# Mutating an antibody Fv against a putative gamma-glutamylcyclotransferase

The target was a putative gamma-glutamylcyclotransferase from *Saccharophagus degradans*.

Target sequence: MSKHIFTYGSLMFAPVWRGIVDGKYRHLSAAATGIKRVKIVGQSASESYPVAFRHPSAPWLTGQLYLNVEPSDLQKLDAFEGSYYQRETIQVIADGTPYQADIYLLKRQYLHLATELPWSPQDFERDHLEAFIREYSPA

Starting Fv: VH: EVKLVESGGDLVKPGGSLKLSCAASGFTVSDYAMSWVRQTPDKRLEWVATIADFVPETYYPDSVKGRFTISRDNAKNTLYLQIDSLKSEDTAIYFCARDFQESFLGYWGQGTSVTVSS VL: DIVMTQSPATLSVTPGDRVSLSCRASQTINSVVHWYQQKSHESPRLLIKFNNKLVSGIPSRFSGSGSGSDFTLSINSVEPEDVGVYYCQNQDGGILTFGGGTKLEIK

All structures here were computed models, and all binding outcomes were predictions drawn from them rather than measurements.

## The CDR2 loops of both chains

Round 1 introduced light-chain Asn51Asp (numbering is sequential along each chain), and predicted affinity was far lower. Asn51, in CDR-L2, had packed against the target's helical Lys76, whereas the variant could not be placed with confidence. An acid beside a lysine looks attractive, but a charge may cost more to strip of water than it earns. Without a reliable model, the cause stayed open.

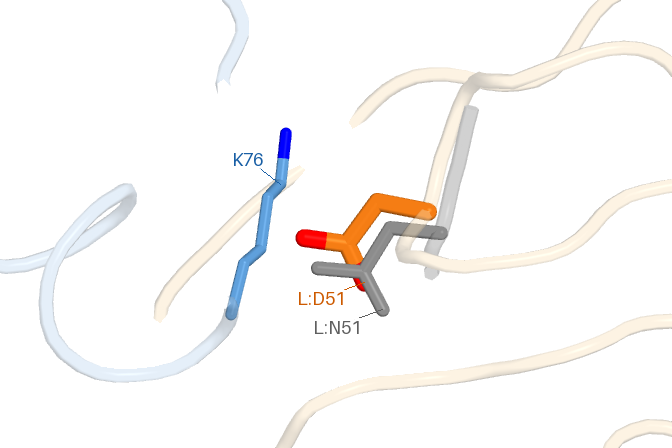
Light-chain Asn51Asp beside target Lys76, with the old side chain gray, the new one orange and target residues blue. The close-ups each come from a single predicted structure, whose polar contacts are dashed; the description keeps to bonds found in a majority of the models.

In round 2, computed affinity following heavy-chain Glu57Val turned out about the same. Glu57, in CDR-H2, had rested on target Tyr110, while valine only grazed target Tyr84. Heavy-chain Phe54 gained target Tyr49, but light-chain Phe50 and Asn52 lost contacts with target Tyr136 and Lys76, respectively. The glutamate seemed dispensable, but the starting design remained the running best.

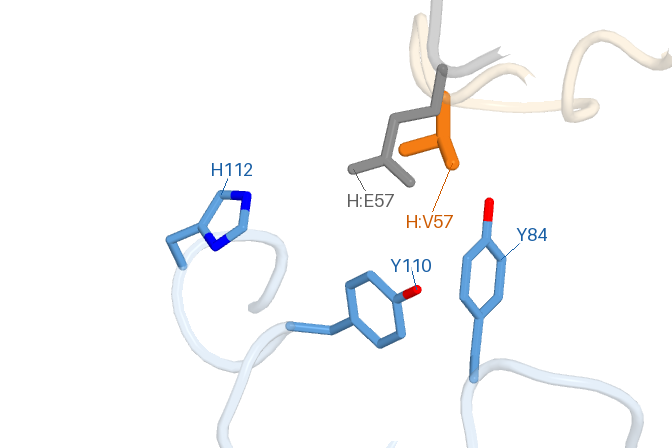
Heavy-chain Glu57Val with target Tyr84, Tyr110 and His112.

Round 3 tried light-chain Asn52Phe, and modeled engagement of the target waned sharply. This CDR-L2 asparagine had hydrogen-bonded to target Lys76, and its replacement gave no dependable complex. Phenylalanine cannot make that bond, and its ring was perhaps too bulky as well.

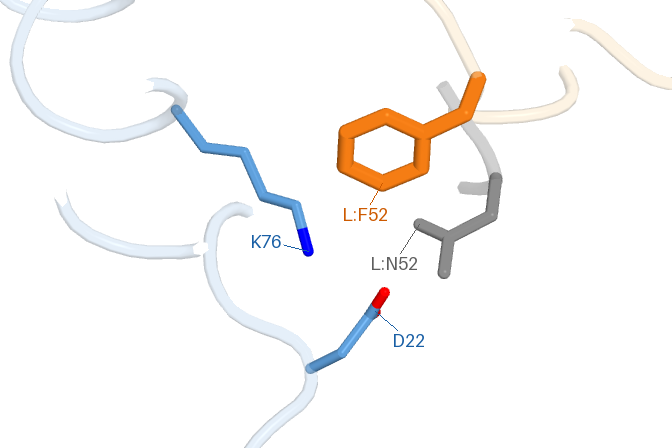
Light-chain Asn52Phe with target Asp22 and Lys76.

After light-chain Asn52Ser in round 4, predicted binding improved. Serine exchanged the hydrogen bond to target Lys76 for one to Asp22, in a target loop, and heavy-chain Phe54 picked up target Tyr49. A short side chain donating a hydrogen bond to a carboxylate plausibly fitted this spot better. The variant became the running best.

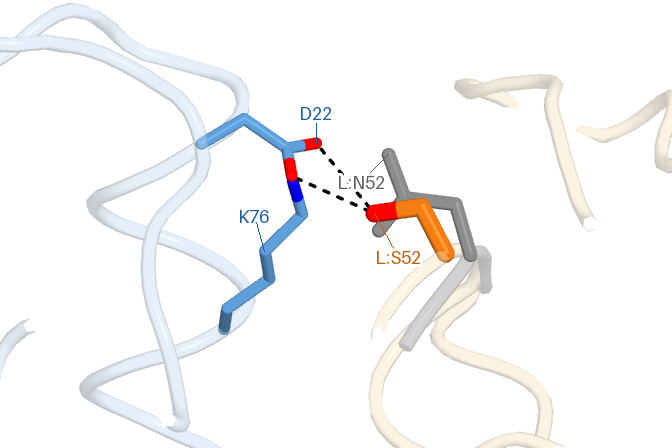
Light-chain Asn52Ser with target Asp22 and Lys76.

As a variant of the running best, round 5's light-chain Phe50Tyr was predicted to be about equally effective. In CDR-L2, Phe50 had packed against target Ile20, Lys76 and Phe80. Tyrosine kept these partners and added Tyr136. The shared ring apparently did the useful work, and phenylalanine stayed.

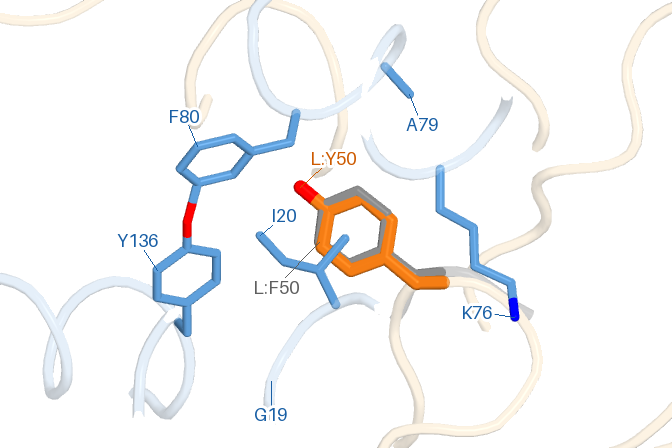
Light-chain Phe50Tyr with target Ile20, Lys76, Phe80 and Tyr136.

With light-chain Phe50Glu in round 6, binding was expected to fall far below the running best. The ring's packing on target Ile20, Lys76 and Phe80 gave way to an uncertain placement of the binder. Read alongside the tyrosine result, this suggested that the largely nonpolar patch suited an aromatic ring much better than a carboxylate, despite the nearby lysine.

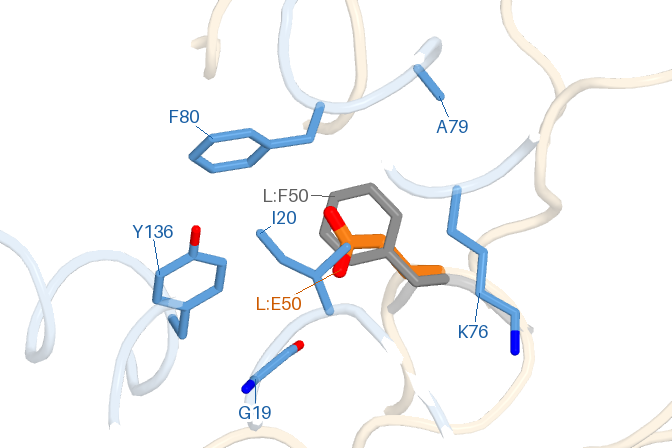
Light-chain Phe50Glu, laid onto the earlier design's pose, with target Ile20, Lys76, Phe80 and Tyr136.

## Heavy-chain CDR3 and the light-chain loops

Once heavy-chain Gln101Lys was in the sequence in round 7, predicted affinity was higher. Gln101, in CDR-H3, had hydrogen-bonded to the backbone of target Phe80. Lysine preserved that bond, packed against target Tyr49, Phe80 and Glu81, and formed a salt bridge with Glu81, although heavy-chain Phe54 let go of Tyr49. Lysine offers both a long hydrocarbon stem and a positive tip, which probably suited this aromatic and acidic site. It joined light-chain Ser52 in the running best.

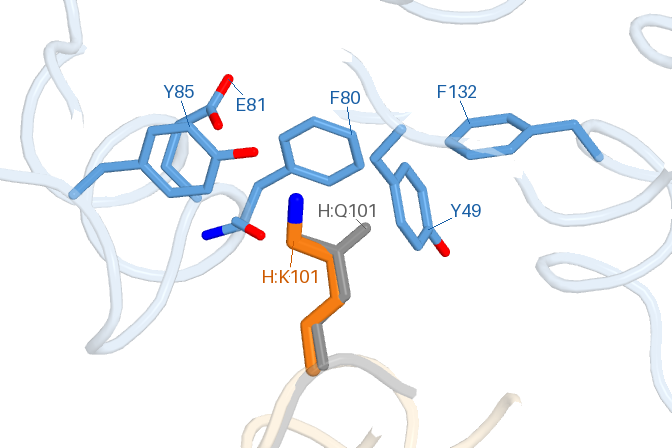
Heavy-chain Gln101Lys with target Tyr49, Phe80 and Glu81.

In round 8, computed affinity following light-chain Val32Tyr turned out much lower. Val32, in CDR-L1, had lain against the target helix at Gln75 and Lys76, and tyrosine yielded no trustworthy arrangement of the complex. There was probably too little room for a large ring against the helix.

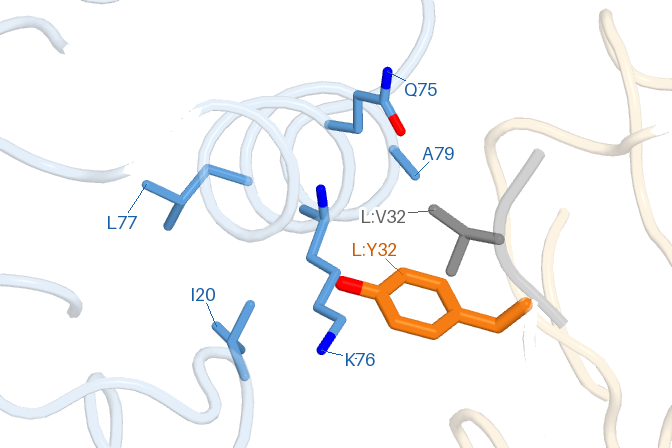
Light-chain Val32Tyr with target Gln75, Lys76 and Ala79.

Round 9 brought light-chain Ser52Tyr, and modeled engagement weakened greatly. Serine had hydrogen-bonded to target Asp22, but the variant had no reliable binding mode. Tyrosine also carries a hydroxyl, yet holds it much farther from the backbone. As with phenylalanine here, bulk was a likely obstacle.

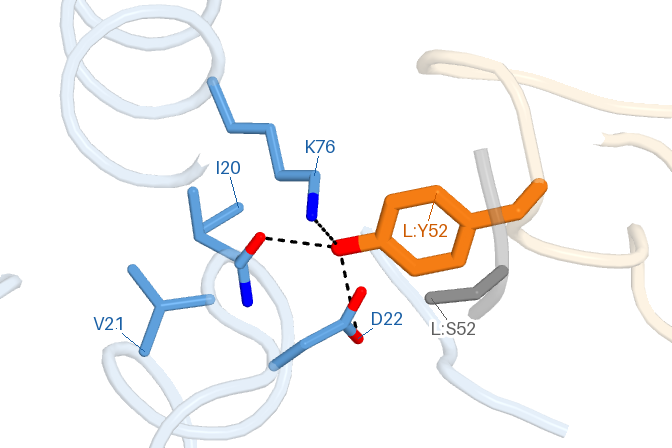
Light-chain Ser52Tyr with target Asp22 and Lys76.

After heavy-chain Tyr107Ile in round 10, predicted binding deteriorated. The CDR-H3 tyrosine had packed on Pro138 near the target's C-terminus, whereas isoleucine made no lasting target contact. Heavy-chain Asp31, Tyr32 and Phe54 gained packing on target Ser44, Glu135 and Tyr49, respectively, without making up the difference. Aromatic faces pair well with proline rings, and isoleucine presumably lacked the shape and reach.

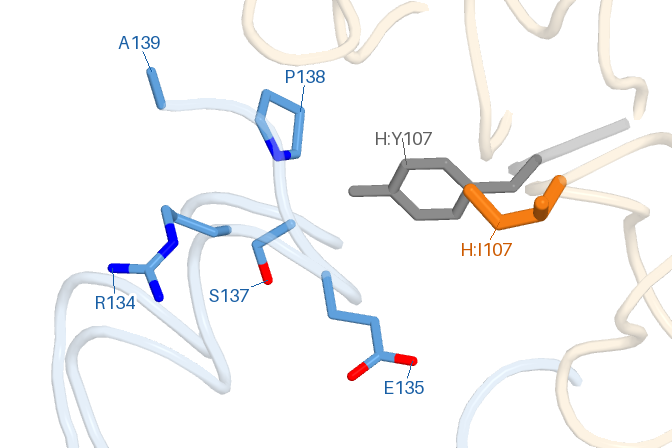
Heavy-chain Tyr107Ile with target Glu135, Ser137 and Pro138.

Round 11's light-chain Ser52Ile was predicted to be a far weaker binder than the running best. In place of a complex with serine bonded to target Asp22, there was again no credible placement. Isoleucine is not aromatic, so rings alone could not be blamed. The pattern across all the residues tried here pointed to a need for a small, polar side chain.

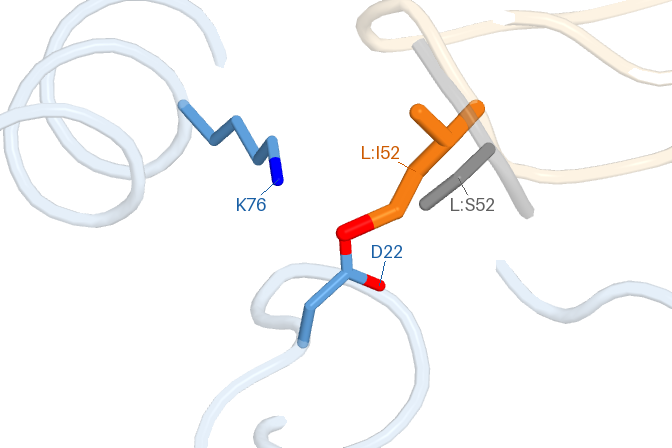
Light-chain Ser52Ile with target Asp22 and Lys76.

With heavy-chain Phe100Val in round 12, binding was expected to decrease. Phe100, in CDR-H3, had spanned target Phe80, Glu135 and Tyr136, and valine no longer reached Phe80. Elsewhere, heavy-chain Asp53 gained a hydrogen bond to target Tyr49, and heavy-chain Phe54 traded target Tyr84 for Val41. The larger ring seemed valuable for bridging separate helical stretches of the target, and it was retained.

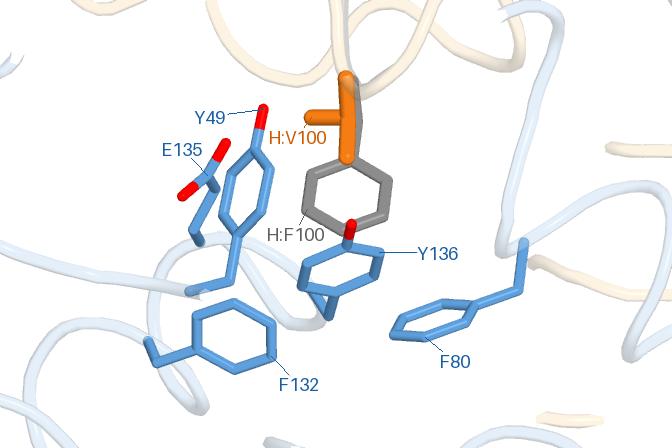
Heavy-chain Phe100Val with target Phe80, Glu135 and Tyr136.

## The heavy chain near target Tyr84 and Glu135

Once heavy-chain Ala52Leu was in place in round 13, predicted affinity was higher. In CDR-H2, alanine had only brushed Tyr84 in a target loop, while leucine packed against it, probably filling spare room. Heavy-chain Glu102 and Ser103 gained hydrogen bonds to the backbones of target Ser83 and Ala79, respectively, and heavy-chain Tyr32 packed on target Glu135. Heavy-chain Lys101 lost its bond to the target's Phe80 backbone. This variant became the running best.

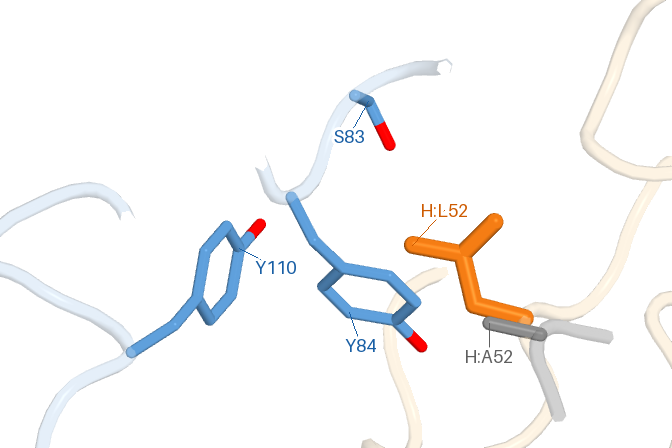
Heavy-chain Ala52Leu with target Ser83, Tyr84 and Tyr110.

In round 14, computed affinity following heavy-chain Gly106Leu turned out essentially unchanged. The CDR-H3 glycine had scarcely met target Pro138, and leucine packed on target Glu135. However, heavy-chain Phe100 lost Glu135, and heavy-chain Glu102 lost its bond to the target's Ser83 backbone. Heavy-chain Lys101 regained its bond to target Phe80 but stopped packing there. Gains and losses apparently canceled, so glycine stayed.

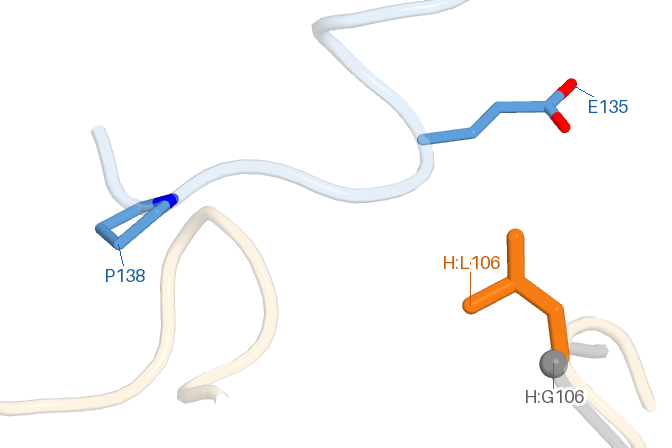
Heavy-chain Gly106Leu with target Glu135 and Pro138.

## The whole interface

The best design overall came from round 13 and carried light-chain Asn52Ser, heavy-chain Gln101Lys and heavy-chain Ala52Leu. It was predicted to bind far better than the starting Fv, with a confidently modeled interface.

Final Fv: VH: EVKLVESGGDLVKPGGSLKLSCAASGFTVSDYAMSWVRQTPDKRLEWVATILDFVPETYYPDSVKGRFTISRDNAKNTLYLQIDSLKSEDTAIYFCARDFKESFLGYWGQGTSVTVSS VL: DIVMTQSPATLSVTPGDRVSLSCRASQTINSVVHWYQQKSHESPRLLIKFNSKLVSGIPSRFSGSGSGSDFTLSINSVEPEDVGVYYCQNQDGGILTFGGGTKLEIK

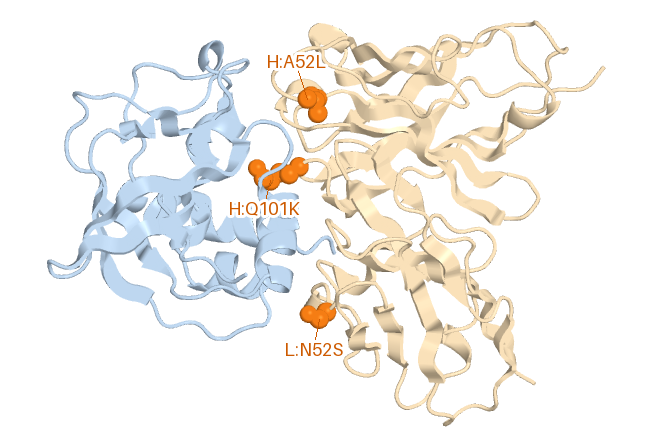
The whole final complex, with the target pale blue, the binder pale orange and side chains that differ from the start as orange spheres.

On the heavy chain, the predictions favored aromatic rings at position 100, against target Phe80 and Tyr136, and at 107, against Pro138. They favored leucine at 52 against target Tyr84, and lysine at 101 beside target Phe80 and Glu81, although its salt bridge did not appear in the final model. Heavy-chain Phe54, packed around target Tyr49 and Tyr84, and Arg98, paired with target Glu135, also supported the modeled interface but were never mutated.

On the light chain, they favored an aromatic ring at 50 against target Ile20, Lys76 and Phe80, compact valine at 32, neutral asparagine at 51, and a small hydrogen-bond donor at 52 facing target Asp22. The untested light-chain Lys53 formed a salt bridge with that same aspartate.

The predictions argued against acids at light-chain 50 and 51, bulk at light-chain 32 and 52, and smaller aliphatic replacements for the rings at heavy-chain 100 and 107.